# Designing a minibinder against PqqD

The target is coenzyme PQQ synthesis protein D (PqqD) from Ketogulonicigenium. Its site offers an exposed strand edge and a hydrophobic patch, bordered by mostly basic side chains.

Target sequence: MASLTITEDLPLRLHRQVRLRWDKARGLWLLLAPEKILVPDETCVAVLQELDGGPLAGAIDRLAAKYNAPRDVIAADVIDVLQDLANRGYLLSEEPARHG

Starting binder, 83 residues: GLRLIRVRYSIEKPDGSKPFVEVPDPPSRLAAYQVIFDTADAILNGKAPDTDLARQFRRRFSPADRSLMRDVLREQIAELRAQ

The two are predicted to dock like this:
Amino acid sequence: MASLTITEDLPLRLHRQVRLRWDKARGLWLLLAPEKILVPDETCVAVLQELDGGPLAGAIDRLAAKYNAPRDVIAADVIDVLQDLANRGYLLSEEPARHG
Amino acid sequence: GLRLIRVRYSIEKPDGSKPFVEVPDPPSRLAAYQVIFDTADAILNGKAPDTDLARQFRRRFSPADRSLMRDVLREQIAELRAQ
């Protein structure tokens, strides 16, 4: 699988075999994949909950508004988190990248 | 089809650690998941299987990690069997 370079134009969602699930028994979030379980921190969960398959720019806008924080700071943090997850195979872009 | 050389199952932690267990030469992914589940369950129930997989579990996973992996595998095995 070709690795994704995370940019704001990129339509993003969790890979179809990956699920974000609240584990009530343990009081934590899990990111479940076919052969691995990721225990994400709060920042990672907040970012993942905003992915809807549309361009990442929309998720960044919503997060900046939600946390009343500078958009450029939010964008940098979001891209860092998502680049790590993309490198580890947790994300999917269903449309070919449209940016140059 | 394709030959499975080994199946590895990991827990990836916020601190960057990625402990894993590995099943060599499983006949299928489902079989690998089943033996990983059975081993975690046996250890959690106080049994001491004398297998390499059980030694990997004791060396690499806390009781909490074993319980987590077992519970997730139960669900994933059910899903694979339903396919």

All structures and binding effects here are model predictions, not experimental findings.

At the start, the binder's first strand pairs with the target backbone at Glu35, Ile37 and Val39. Its third helix covers target Leu30, Leu32 and Ile37 and offers acids to target Arg19, Arg21 and Arg26. Each step makes replacements in the parent, the best binder so far, and only an improvement is carried forward.

## The charged rim and the paired strand

Were the binder to carry R29K and E79R, how would it fare against the parent?

Prediction: likely on par. Binder Arg29 forms a salt bridge with target Glu35, which lysine only grazes. Binder Arg79 trades a bridge to target Arg19 for contact between like charges. Neither bridge seems essential.

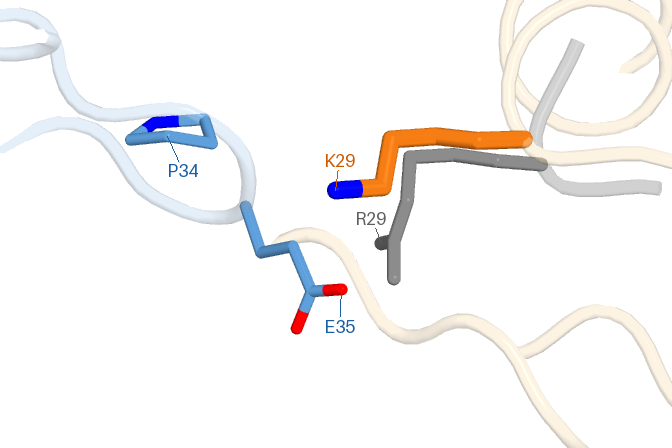
R29K beside target Pro34 and Glu35, with the old side chain gray, the new one orange and target residues blue. The close-ups each come from a single predicted structure, whose polar contacts are dashed; the description keeps to bonds found in a majority of the models.

If you tried E12D and E79N, what would you anticipate?

Prediction: a decline. Binder Asp12 keeps the bridge to target Arg88 but loses backbone pairing with target Val39. Binder Asn79 lets go of target Arg19, and binder Ile11 leaves target Ile37. Looser strand pairing is a plausible cause.

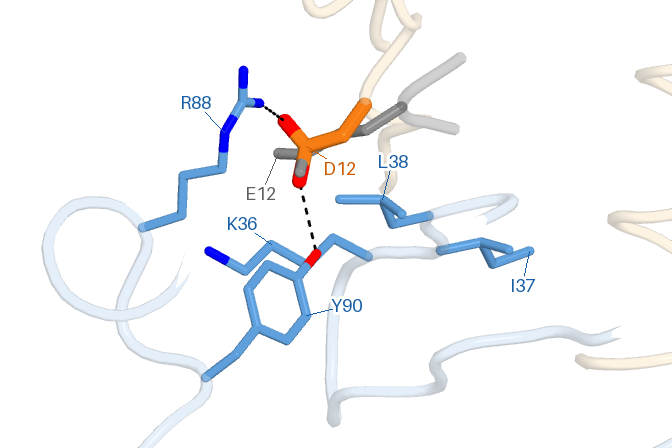
E12D among target Lys36, Ile37, Leu38, Arg88 and Tyr90.

Does a variant with E12W and D71Q retain, exceed or fall short of the parent's binding?

Prediction: it falls far short. Binder Glu12 and Asp71 bridge to target Arg88 and Arg26 in the parent, whereas the variant cannot be placed reliably. Lost charge or tryptophan's bulk could be responsible.

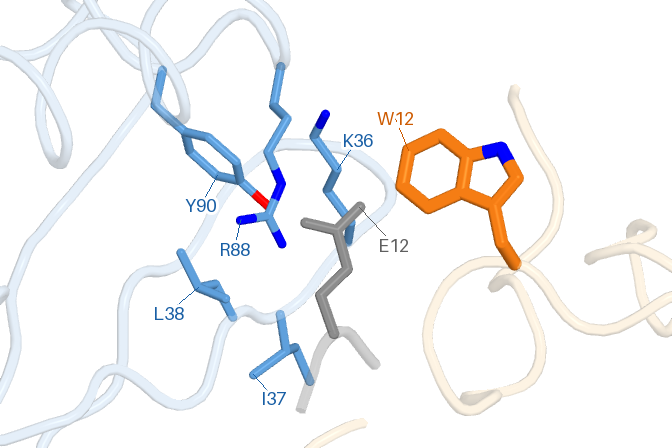
E12W, laid onto the parent's pose, near target Lys36, Leu38 and Arg88.

Do S10E and I11V tend to improve or spoil binding?

Prediction: they seem to do neither. Binder Glu10 keeps serine's backbone pairing and adds a bridge to target Lys36, while binder Val11 still meets target Ile37. Losses elsewhere, including binder Glu12's hydrogen bond to target Tyr90, may offset the gain.

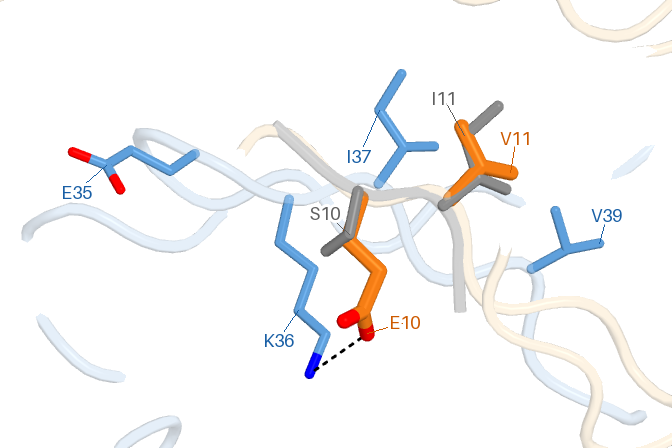
S10E and I11V along target Glu35, Lys36, Ile37 and Val39.

What verdict would you give I5V with S10R?

Prediction: favourable; binding goes up, and this becomes the parent. Binder Arg10 keeps the backbone pairing and now lies against target Lys36, while position 5 has no lasting contact either way. The long side chain may supply useful packing despite its charge, though neither replacement is tested alone.

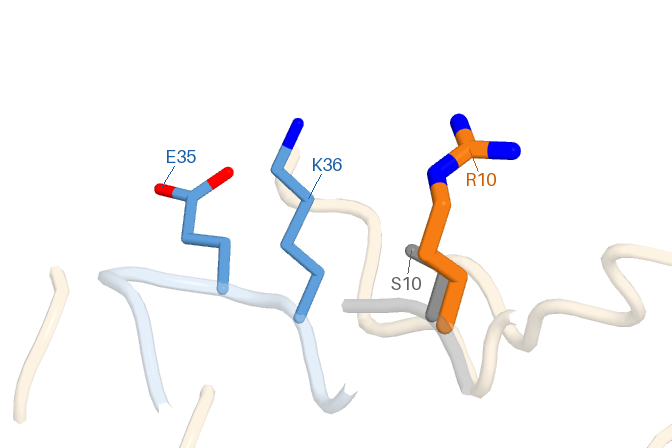
S10R beside target Glu35 and Lys36.

## The loops and the helices

Were the binder to carry P26A and A31D, how would it compare?

Prediction: likely better, and both are kept. Neither position holds a target contact before or after, and binder Glu12 loses a bridge that it makes to target Lys36 in the parent. The contacts do not explain this gain.

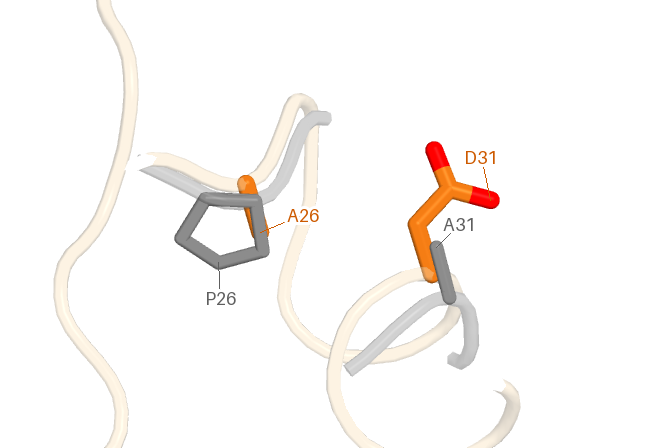
P26A and A31D, with no target residue near enough to draw.

What would you anticipate from K13Y, in the loop after the binder's first strand?

Prediction: an improvement, which carries forward. Lysine only brushes target Val39, whereas tyrosine rests against it, and a ring probably suits that nonpolar surface better. Binder Pro14 also reaches target Asp41, while binder Gln76 loses its hydrogen bond to the backbone of target Ala33.

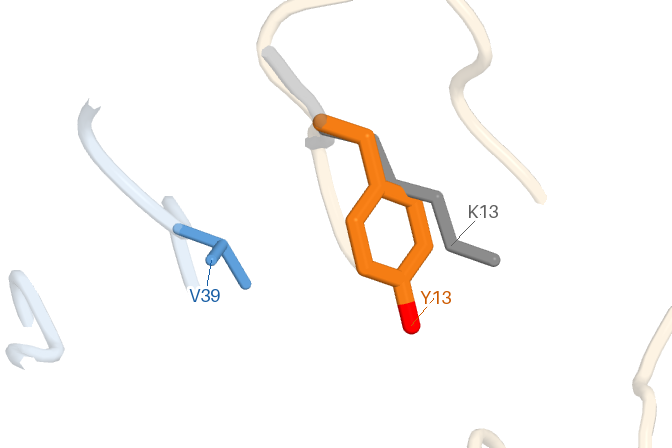
K13Y beside target Val39.

With R10D and V72M, does binding match, exceed or fall short of the parent's?

Prediction: it exceeds it, giving a new parent. Binder Asp10 adds a salt bridge to the existing contact with target Lys36. In the third helix, binder Met72 keeps valine's contacts with target Leu32 and Ile37 and extends to Leu30. Binder Glu12 regains target Lys36 but releases Tyr90. Charge matching, fuller hydrophobic cover or both may help.

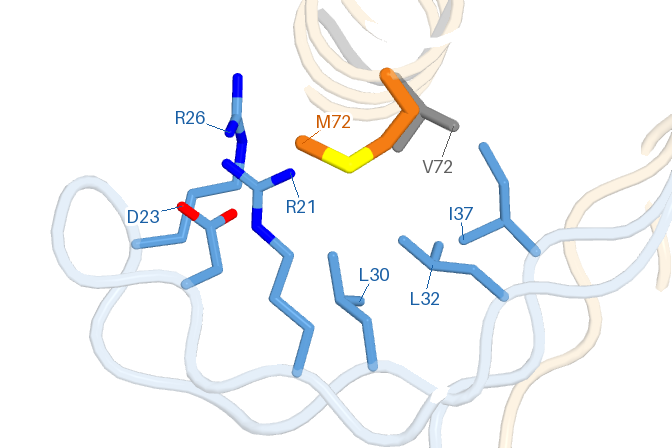
V72M near target Leu30, Leu32 and Ile37.

## The strand's side chains and their surroundings

Would you say E12D and Y13W improve or spoil binding?

Prediction: they tend to spoil it. Binder Trp13 meets target Val39 as tyrosine does. Binder Asp12 retains the bridge to target Arg88 but not Lys36, suggesting that the shorter acid lacks reach.

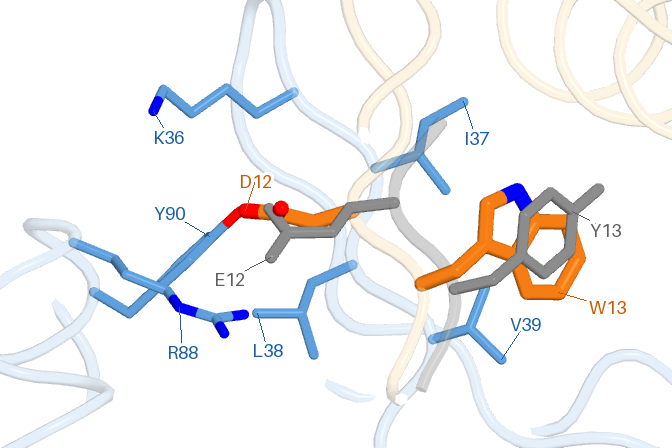
E12D and Y13W near target Lys36, Val39 and Arg88.

What is your verdict on Y9A with E12N?

Prediction: strongly unfavourable; binding drops sharply. Binder Tyr9 spans target Glu35, Lys36 and Ile37, while alanine scarcely reaches Glu35. Binder Asn12 preserves backbone pairing but forfeits the bridges to target Lys36 and Arg88. Backbone pairing alone appears insufficient.

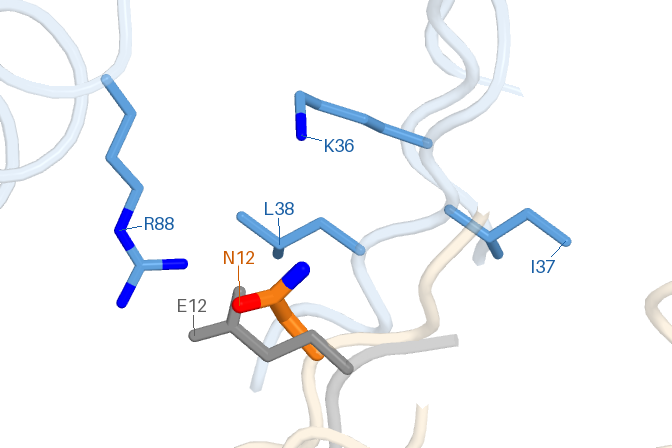
E12N among target Lys36, Ile37, Leu38 and Arg88.

How would a binder carrying R29S in its first helix fare?

Prediction: likely on par with the parent. Serine gives up the bridge to target Glu35 and hardly contacts it. As with lysine earlier, the bridge looks dispensable, perhaps because water competes for these charges.

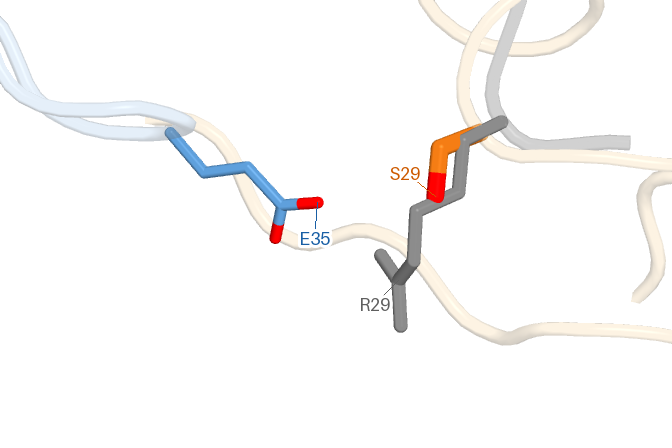
R29S beside target Glu35.

If you tried I11E and D71E, what would you expect?

Prediction: a steep decline, with no dependable placement of the binder. In the parent, binder Ile11 contacts target Ile37 and binder Asp71 bridges to target Arg26. Putting charge against a hydrophobic residue is the likelier culprit, though the longer acid at 71 may contribute.

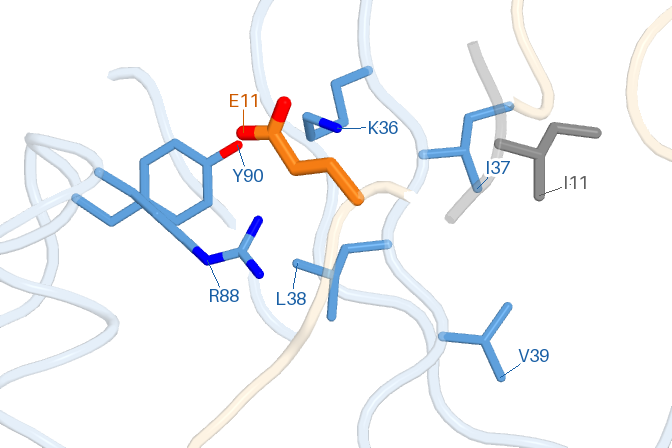
I11E, laid onto the parent's pose, near target Ile37, Leu38 and Val39.

Do E12Q and P14F retain, exceed or fall short of the parent's binding?

Prediction: they fall far short. Binder Phe14 exchanges proline's contact with target Val39 for Leu38, Pro40, Asp41 and Cys44. Binder Gln12 hydrogen-bonds to target Arg88 and Tyr90 but cannot form glutamate's salt bridges, and binder Asp10 loses target Lys36. The new packing apparently cannot make up for the lost charge pairs.

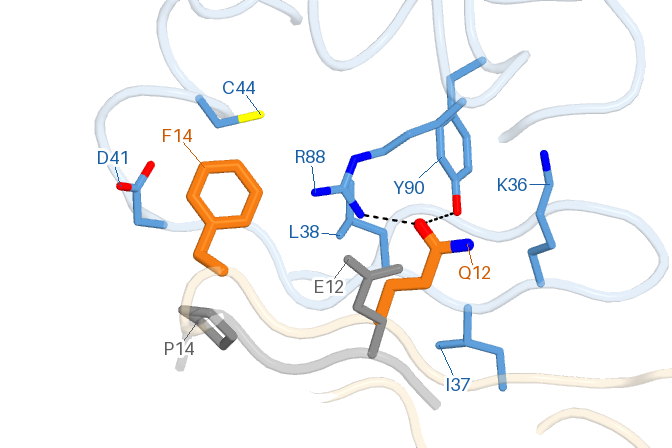
E12Q and P14F near target Lys36, Leu38, Asp41, Cys44, Arg88 and Tyr90.

Does E12D by itself tend to improve or spoil binding?

Prediction: it tends to spoil it. Backbone pairing and the bridge to target Arg88 survive, but the bridge to target Lys36 goes. With the replacement isolated, we can infer that glutamate's extra methylene matters.

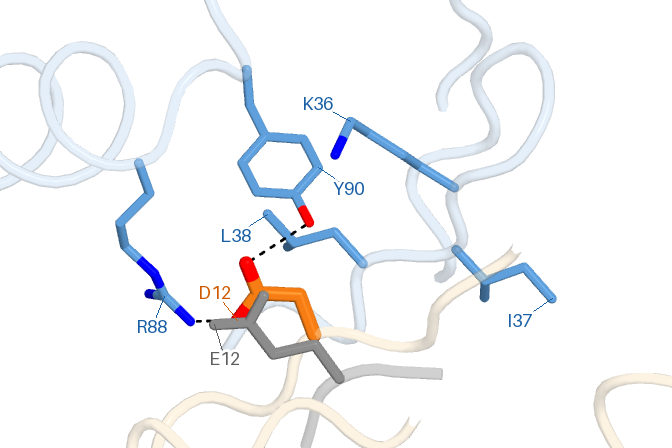
E12D near target Lys36, Leu38 and Arg88.

What verdict does E79F, in the third helix, deserve?

Prediction: neutral; binding is flat. The bridge to target Arg19 disappears and phenylalanine finds no stable partner. Together with the earlier arginine, this suggests that binder position 79 contributes little.

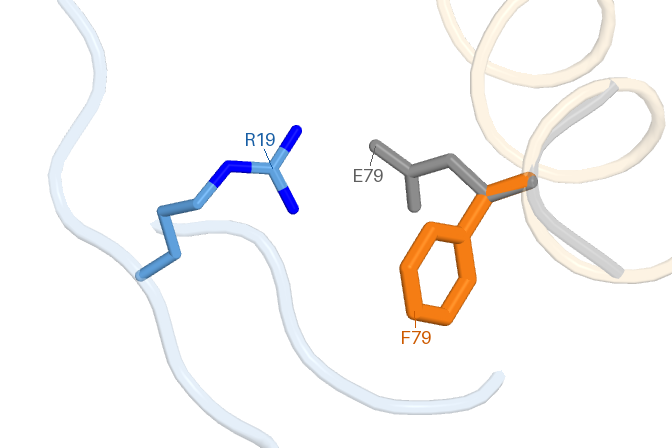
E79F near target Arg19.

Were the binder to carry Y9I, how would it fare?

Prediction: likely worse than the parent. Isoleucine keeps contact with target Glu35 but not Lys36 or Ile37, and binder Tyr33 loses its hydrogen bond to target Glu35. The ring's breadth seems to matter beyond hydrophobicity alone.

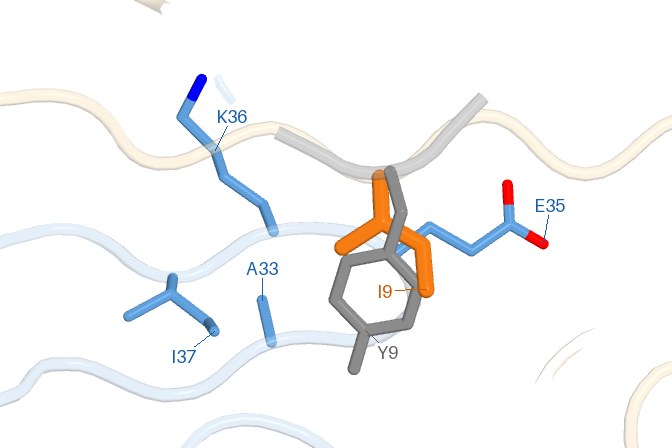
Y9I near target Ala33, Glu35, Lys36 and Ile37.

What outcome would you anticipate from I11K with Q76N?

Prediction: a large decline. Binder Lys11 abandons target Ile37 and only skims Val39. Binder Asn76 grazes target Arg19 and Pro34, where the parent's glutamine has no steady partner. The binder shifts, and its Ser67 loses hydrogen bonding to target Arg26. Charge of either sign at position 11 looks unwelcome, although neither is tested alone.

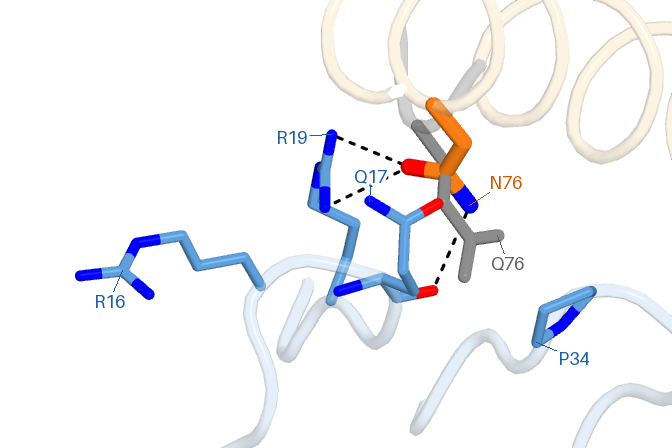
Q76N, with the parent laid onto the new pose, near target Arg16, Gln17, Arg19 and Pro34.

## The whole interface

The best design comes from the step with R10D and V72M. Relative to the start it carries I5V, S10D, K13Y, P26A, A31D and V72M, and it is predicted to bind far better, with a confidently modelled interface.

Final binder: GLRLVRVRYDIEYPDGSKPFVEVPDAPSRLDAYQVIFDTADAILNGKAPDTDLARQFRRRFSPADRSLMRDMLREQIAELRAQ

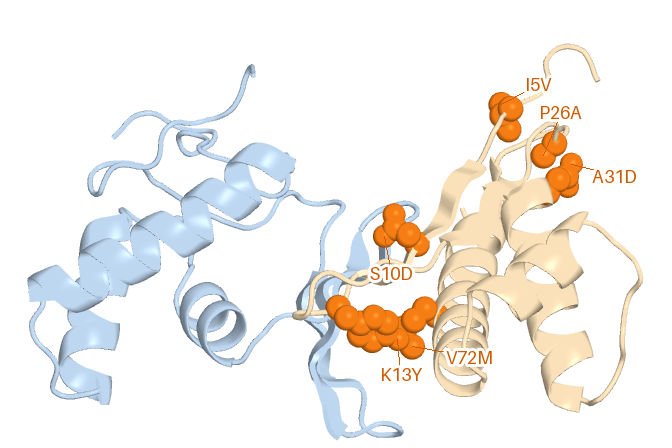
The final complex, with the target pale blue, the binder pale orange and side chains that differ from the start as orange spheres.

So what does this target want? The predictions favour a strand paired with target Glu35 to Val39, carrying a broad ring at binder position 9, a hydrophobic side chain at 11 and glutamate at 12 to reach target Lys36 and Arg88. They also favour tyrosine at binder position 13, against target Val39. Binder position 10 accepts either charge.

Alongside the strand, the favoured helix lays binder Leu68 and Met72 over target Leu30 and Ile37, with Met72 also on Leu32, while binder Ser67 and Asp71 engage target Arg26. None of these helix residues is tested alone. The bridges from binder positions 29 and 79 appear optional. The predictions argue against shrinking the ring at 9, placing charge at 11, and shortening or neutralizing the acid at 12.